Client: The target is an archaeal transcription regulator PadR N-terminal domain-containing protein.

Target sequence: MVAEHPLANGISVRAFRTGFLKLAILQLVGARPMHGYAIMKEIERLTTSGWRPSPGSIYPTLQELVDSGLLSSRPEGRKQVYEITPLGERVLADALEHTRRGIVSLQKLLDYRPE

Starting binder: SEEEEKKRVVNLVVELFKEAFKGEEDAEEIVEEAKETVEKVLEKYGEIMINILDFLANMMKAFIKIGEDLKEDLKDALEFLKKLI

A model of the two together, with the target as the first chain:
């Protein structure tokens, strides 16, 4: 999805892409501690398009989540293991509630019968 | 009813802008501008726009909860909505 589309500029495609990446990371790591590479592979496996975030996008995003206190990290050999924090769990729960509300509205749009 | 849904969505957008611009010096002005714009857009376009804005506002609230700074994105969205009037 390109940022220069008129509707995308008015609605911020970048914010949606980065927001969904953060939600996916928190959901996956909330289930169990994970390495960054495992997170990338799991996102690829779970999307119907096989979308896989690049290392250049996912590792800065993981660092932002650590810096904001939603994740913690610890070394495990040459890799970092990420784990969700208590704050991260609370933030994720609130974000998922709004996401579920948004899905209801999106479903209503998908069910709209054109004339 | 459609009128009840319009009011609910206006409140959702108002709370979104209050949260996004909390602590900003011009927050009250931005919030009031967003309220008025959304009211006009919903009046003009009806149910389809109700569901579009409901979806977008809920997703943006979710993103703010996880630490996204959406101030510039919301200002851009507001300018876009003004063009729809």
């Amino acid at each position: 999805m390109v940022a220069e589309h008129p509707l995308a500029n008015g609605i911020s495609v970048r914010a949606f892409r980065t927001g969904f990446l953060k939600l996916a990371i928190l959901q996956l790591v909330g289930a169990r501690p994970m390495h960054g590479y495992a997170i990338m592979k799991e996102i690829e496996r779970l999307t119907t398009s096989g979308w896989r975030p690049s290392p250049g996008s996912i590792y800065p995003t993981l660092q932002e989540l650590v810096d904001s206190g939603l994740l913690s990290s610890r070394p495990e050999g040459r890799k970092q293991v990420y784990e969700i924090t208590p704050l991260g769990e609370r933030v994720l729960a609130d974000a998922l509630e709004h996401t579920r509300r948004g899905i209801v509205s999106l479903q209503k749009l998908l069910d709209y019968r054109p004339e | 009813s459609e009128e009840e849904e319009k009011k609910r969505v206006v409140n959702l957008v108002v709370e979104l802008f209050k949260e996004a611009f909390k602590g900003e010096e011009d927050a009250e002005e931005i919030v009031e501008e967003a309220k008025e714009t959304v009211e006009k857009v919903l009046e003009k376009y009806g149910e389809i726009m109700i569901n579009i804005l409901d979806f977008l506002a809920n997703m943006m609230k979710a993103f703010i909860k996880i630490g996204e700074d959406l101030k510039e994105d919301l200002k851009d969205a507001l300018e876009f909505l003004k063009k729809l009037i």

Consultant: All structures and binding outcomes here are computed predictions, not measurements.

Client: Binder Asn51 touches target Lys108, and binder Leu56 touches target Ile11. Would Asn51Asp + Leu56Phe bind any differently from the starting template?

Consultant: Yes, more weakly, by prediction, so the template stays. The mutant has no reliable modelled placement, leaving no contacts to explain the loss.

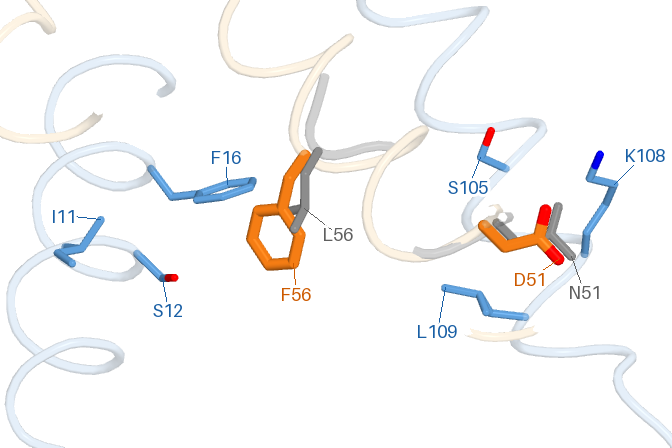
Asn51Asp + Leu56Phe near target Ile11 and Lys108, with old side chains gray, new ones orange and target residues blue. In every panel, a dashed line is a polar contact in that particular model; the text follows the consensus of the predictions, so the two can differ.

Client: Binder Phe55 meets target Phe16, Gly102 and Leu106, while binder Ile66 meets target Gly19, Lys22, Leu23, Leu26 and Val91. Is Phe55Ile + Ile66Gln better or worse?

Consultant: Far worse; predicted binding drops, and no dependable complex emerges. Shrinking one hydrophobic side chain and making another polar could both cost packing.

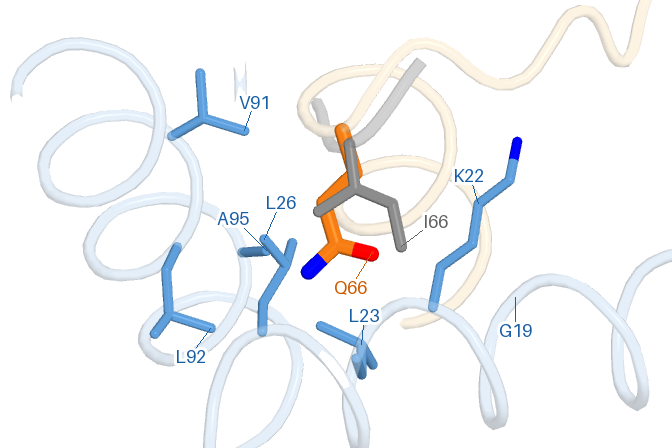
Ile66Gln, laid onto the template's pose, near target Lys22, Leu23 and Leu26.

Client: Should Ile66Leu, in that same patch, go into affinity maturation?

Consultant: Optional; predicted binding seems unaffected, and Ile66 stays. Leucine touches target Lys22, Leu23 and Ala95. Some neighboring contacts lapse, but a similarly sized hydrophobic residue apparently serves.

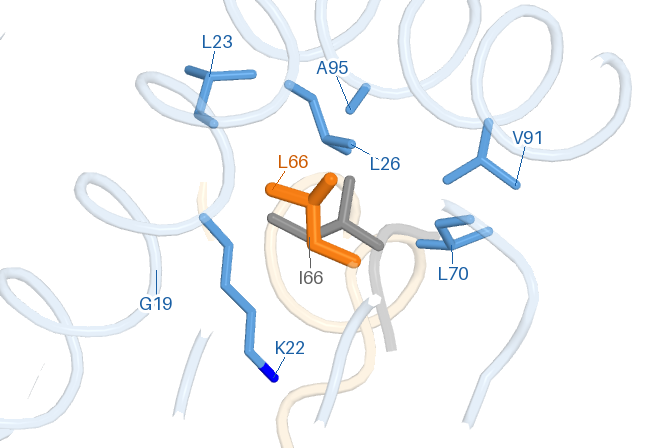
Ile66Leu among target Lys22, Leu23, Leu26 and Ala95.

Client: Binder Lys61 rests against target His98. Would Lys61Met change binding?

Consultant: Yes, it is predicted to bind more strongly, and becomes the template. Methionine still rests on His98, so no new partner explains the gain. Perhaps an uncharged side chain sits more comfortably against that ring.

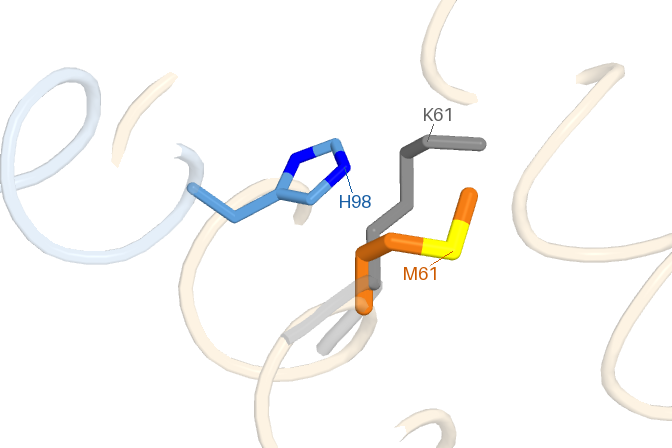
Lys61Met beside target His98.

Client: Binder Asn51 now touches target Lys108 and Leu109. In the binder's loop, Glu68 touches target Gly19, hydrogen-bonds to Thr18 and forms a salt bridge with Lys22. Is Asn51His + Glu68Val a better or worse one to order?

Consultant: Better; computed binding improves, and both changes carry forward. Histidine keeps the same partners, and valine touches only Thr18. Target Lys22 now hydrogen-bonds to the backbone of binder Gly67, and binder Ile48 reaches target Leu109. These may offset the lost salt bridge, but neither change can take sole credit.

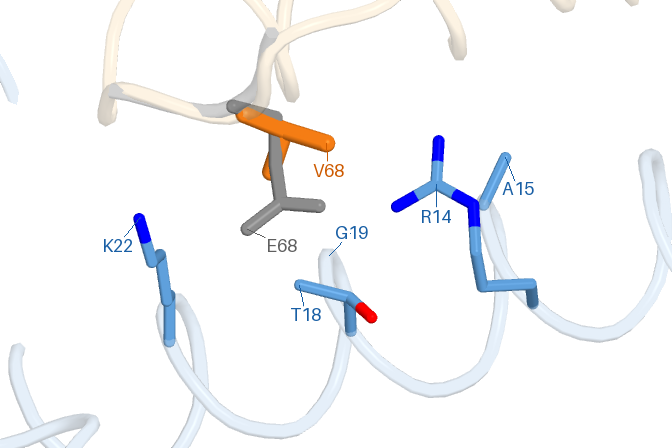
Glu68Val near target Thr18, Gly19 and Lys22.

Client: Binder Asn58 hydrogen-bonds to target His98 and touches Arg101 and Gly102. Binder Met59 nestles against target Phe16, Phe20 and Thr99. Should Asn58Glu + Met59Thr go into maturation?

Consultant: No; it seems to undermine predicted binding severely. Glutamate keeps those contacts and adds a salt bridge to Arg101, but threonine touches only target Ile11. Losing methionine's reach into the aromatic patch is the likelier cause.

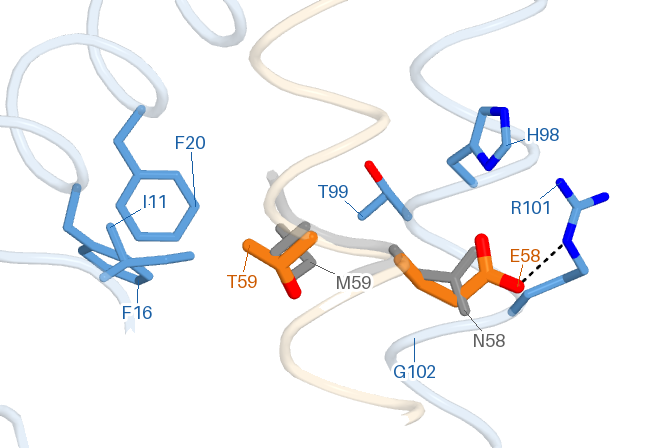
Asn58Glu + Met59Thr near target Phe16, Phe20, His98 and Arg101.

Client: Binder Ile66 lies against target Lys22, Leu23 and Leu26, while binder Lys83 has no lasting partner. Would Ile66Tyr + Lys83Thr bind differently?

Consultant: Yes, far more weakly in the prediction, with no trustworthy bound arrangement. Tyrosine may be too bulky where isoleucine and leucine fit, though its effect isn't isolated.

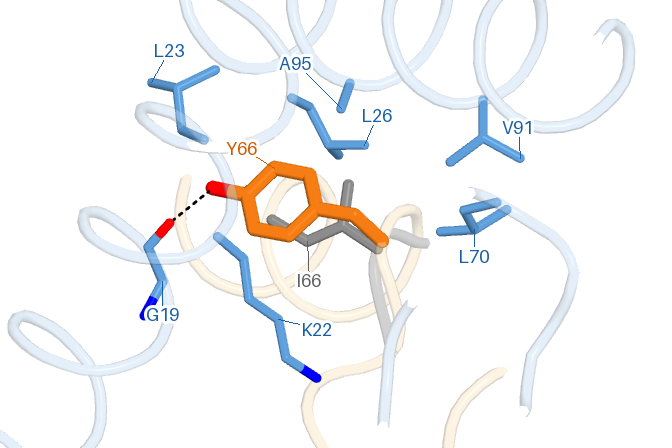
Ile66Tyr among target Lys22, Leu23 and Leu26.

Client: Binder Met60 touches target Phe16, and binder Asn58 still bonds to target His98. Does Asn58Glu + Met60Phe bind better or worse?

Consultant: Better; modelled binding improves, making this the template. Glu58 keeps asparagine's contacts, without a salt bridge this time, and Phe60 covers target Ala15 as well as Phe16. Broader packing may help, though either change could contribute. Glutamate's acceptance here also points to Met59Thr as the earlier problem.

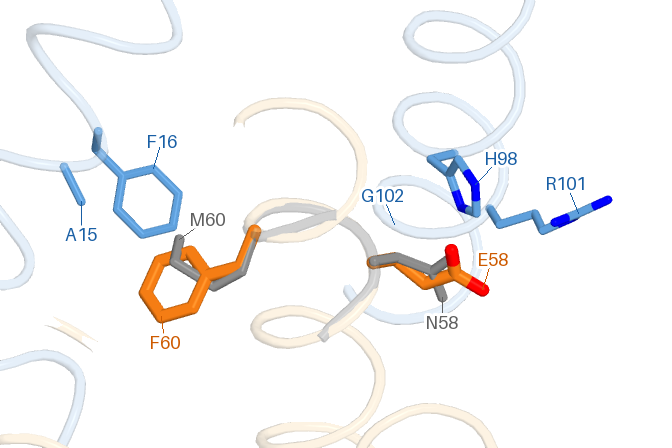
Asn58Glu + Met60Phe near target Ala15, Phe16, His98 and Arg101.

Client: Binder Met59 sits against target Phe16, Phe20 and Thr99, and binder Leu70 against target Ala15. Should Met59Glu + Leu70Met go forward?

Consultant: No; binding is expected to suffer badly. Met70 keeps the Ala15 contact, while Glu59 hydrogen-bonds to Thr99 and touches Phe16 but loses Phe20. A hydrogen bond probably cannot repay the cost of burying a charge in this greasy patch.

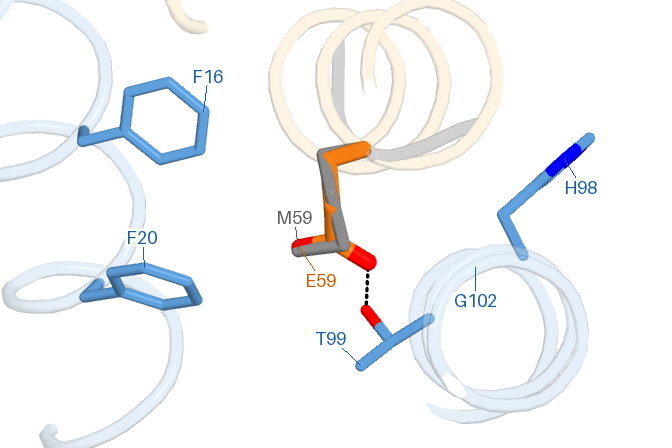
Met59Glu near target Phe16, Phe20 and Thr99.

Client: Besides that Leu70 contact with target Ala15, Phe80 on the binder's fourth helix touches target His5. Would Leu70Lys + Phe80Ala make a difference?

Consultant: Yes, predicted binding is much weaker. Lysine hydrogen-bonds to Ala15's backbone, alanine makes no steady contact, and binder Asp69 loses its backbone bond to target Arg14. Removing hydrophobic support may loosen this flank.

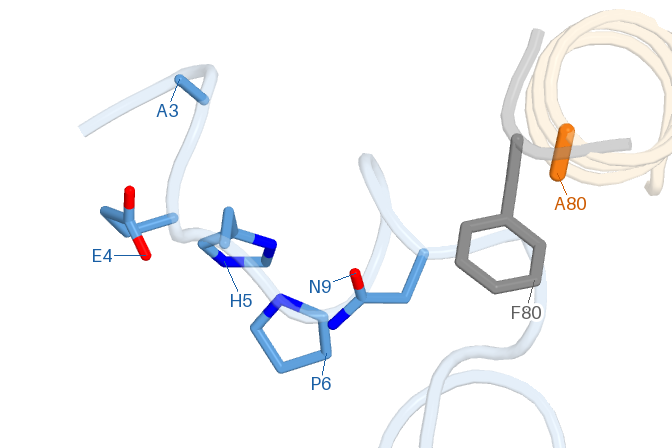
Phe80Ala near target His5 and Pro6.

Client: Binder His51 contacts target Lys108 and Leu109, and binder Leu56 now contacts target Phe16. If I order His51Trp + Leu56Phe, is it better or worse?

Consultant: Neither; it is predicted to be about the same, so the template stands. Both keep their partners and tryptophan adds target Tyr112, but binder Ile48 and Ile52 lose target Leu109. The gains and losses may cancel.

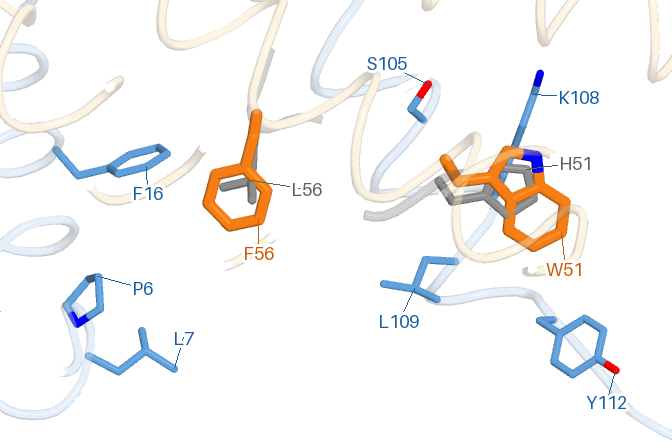
His51Trp + Leu56Phe near target Phe16, Lys108, Leu109 and Tyr112.

Client: Binder Asp76 leans on target Ile11. Does Asp76Ser belong in the maturation round?

Consultant: Optional; computed binding seems unaffected, and Asp76 stays. Serine gives up the contact, suggesting that it contributes little.

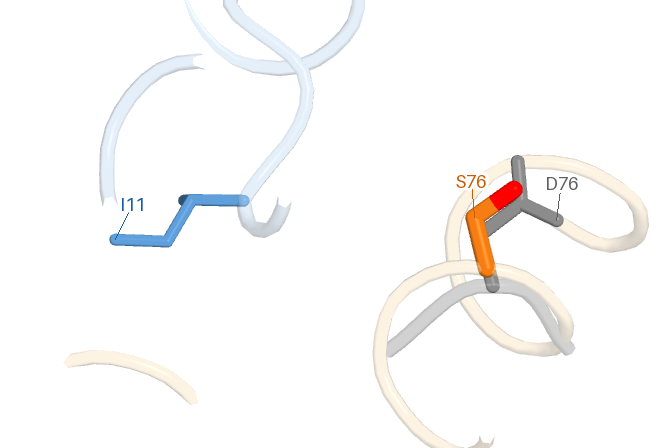
Asp76Ser beside target Ile11.

Client: Binder Met61 touches target His98, and binder Phe63 spans target Ala15, Phe16, Gly19, Phe20 and Leu23. Would Met61His + Phe63Asn bind differently?

Consultant: Yes, far more weakly, as modelled. His61 retains His98, but Asn63 only grazes Ala15, Phe16 and Gly19. Binder Phe55 also loses target Phe16, and binder Met59 loses target Phe20. The missing ring probably matters most, since it seems to support the surrounding packing.

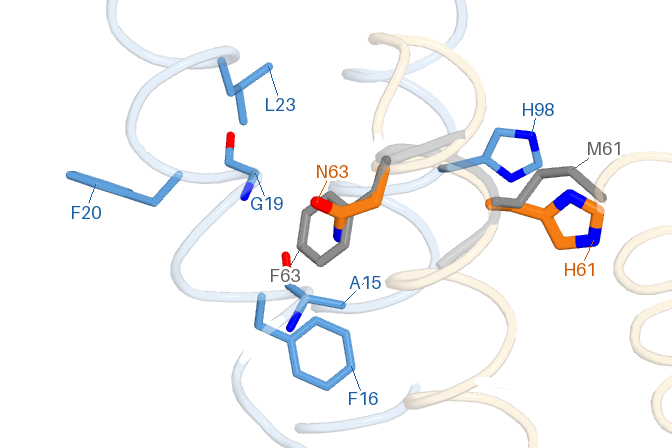
Met61His + Phe63Asn near target Phe16, Phe20, Leu23 and His98.

Client: Binder Phe55 lies against target Phe16, Gly102 and Leu106, and binder Asp69 bonds through its backbone to target Arg14. Is Phe55His + Asp69Ser better or worse?

Consultant: Much worse; expected binding drops. Ser69 keeps the backbone bond, although binder Leu70 loses target Ala15. His55 bonds to Gly102's backbone and touches target Ser105 and Leu106, but leaves Phe16. A polar ring seems a poor substitute here.

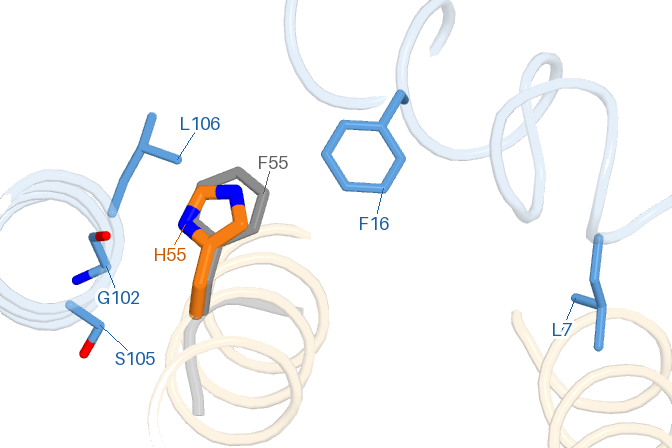
Phe55His near target Phe16, Gly102 and Leu106.

Client: Binder Val68 touches target Thr18, and binder Phe80 touches target His5. Should Val68Phe + Phe80Gly go into maturation?

Consultant: No; it seems to undermine predicted binding. Phe68 adds target Ala15 and Gly19, but the loop loses its backbone bonds to target Lys22 and Arg14. Gly80 merely brushes target Pro6. The bigger ring may displace the loop, and glycine may weaken its helix.

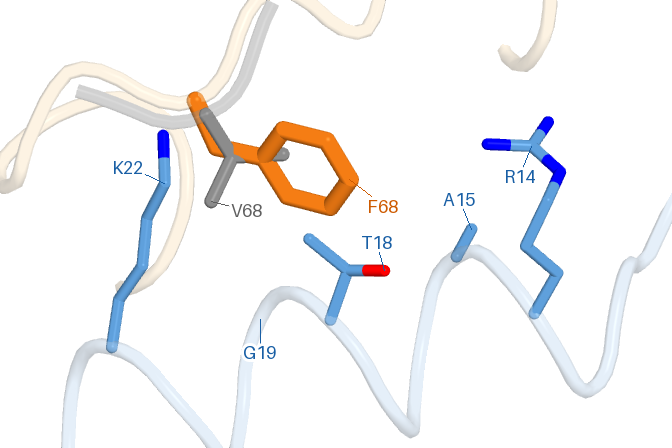
Val68Phe near target Ala15, Thr18 and Gly19.

Client: Binder Asp54 packs against and hydrogen-bonds to target Ser105. Binder Asp73 touches target Ile11 and forms a salt bridge with Arg14. Would Asp54Ser + Asp73Gln alter binding?

Consultant: Yes, it is computed to bind more weakly. Serine keeps only the hydrogen bond, and glutamine just skims target Ile11, Ser12 and Ala15. The binder's loop also loses contacts with Arg14 and Ala15, so the salt bridge may help hold that region in place.

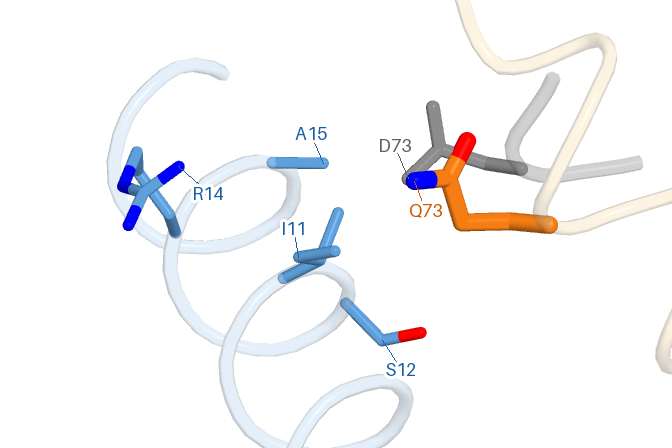
Asp73Gln near target Ile11 and Arg14.

Client: Binder Glu47 touches target Tyr112, and binder Met61 touches target His98. Does Glu47Leu + Met61Thr bind better or worse?

Consultant: Neither; predicted binding is about the same, and the template is kept. Both partners are retained. That fits the idea that position 61 benefits from shedding lysine's charge more than from methionine itself.

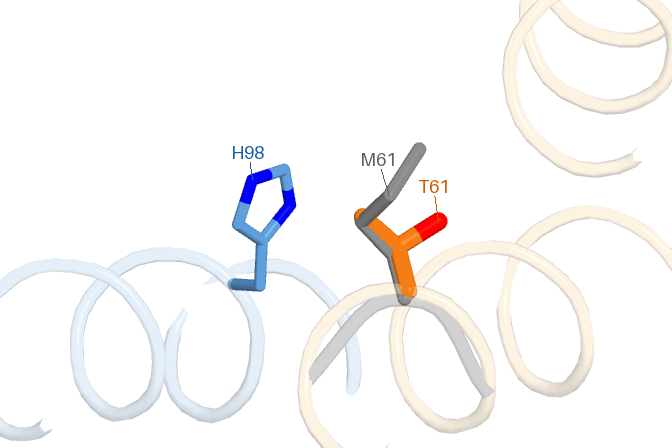
Met61Thr beside target His98.

Client: Binder Ala62 faces target Ala95, and binder Lys65 forms a salt bridge with target Asp94. Should Ala62Ile + Lys65Tyr go forward?

Consultant: No; predicted binding falls sharply, and the mutant finds no convincing placement. Isoleucine may crowd a tight spot, and tyrosine cannot form the salt bridge, but their effects can't be separated.

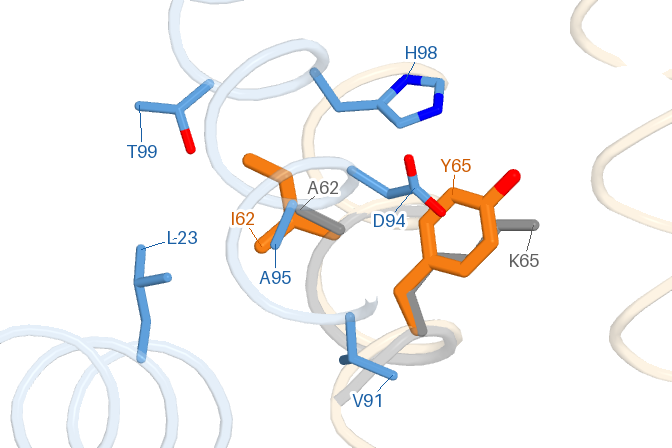
Ala62Ile + Lys65Tyr near target Asp94 and Ala95.

Client: Which design is best overall?

Consultant: The template carrying Asn51His + Asn58Glu + Met60Phe + Lys61Met + Glu68Val, which is predicted to bind far better than the start.

Its sequence: SEEEEKKRVVNLVVELFKEAFKGEEDAEEIVEEAKETVEKVLEKYGEIMIHILDFLAEMFMAFIKIGVDLKEDLKDALEFLKKLI

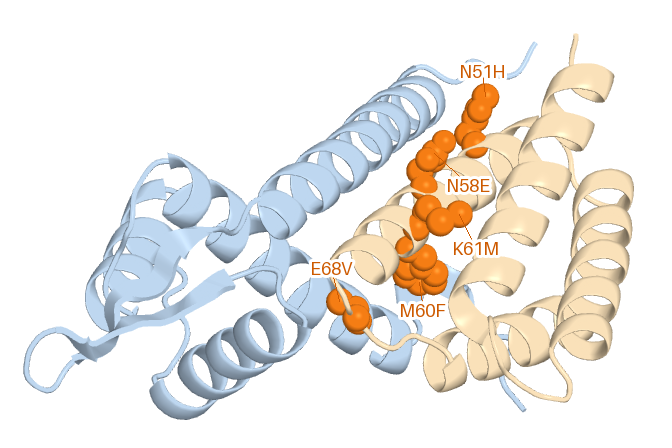
The final complex, with the target pale blue, the binder pale orange and side chains that differ from the start as orange spheres.

Client: What does this target want from a binder?

Consultant: The predictions favor a hydrophobic face on the binder's third helix. Phe55, Met59 and Phe63 gather around target Phe16, with the latter two reaching Phe20 and binder Phe60 alongside. Position 66 suits isoleucine or leucine, and position 62 is probably best kept small.

Around that core, they favor an uncharged residue at binder position 61, a loop whose backbone can bond to target Arg14 and Lys22, and keeping binder Lys65, Leu70, Asp73 and Phe80. Binder positions 47, 51, 56 and 76 allow some variation.

Most of these lessons come from paired changes and remain inferences. Still, the predictions argue against polar or shorter residues at 55, 59 and 63, and against extra bulk at 62 or 66. Avoid trading core packing for a new hydrogen bond or salt bridge.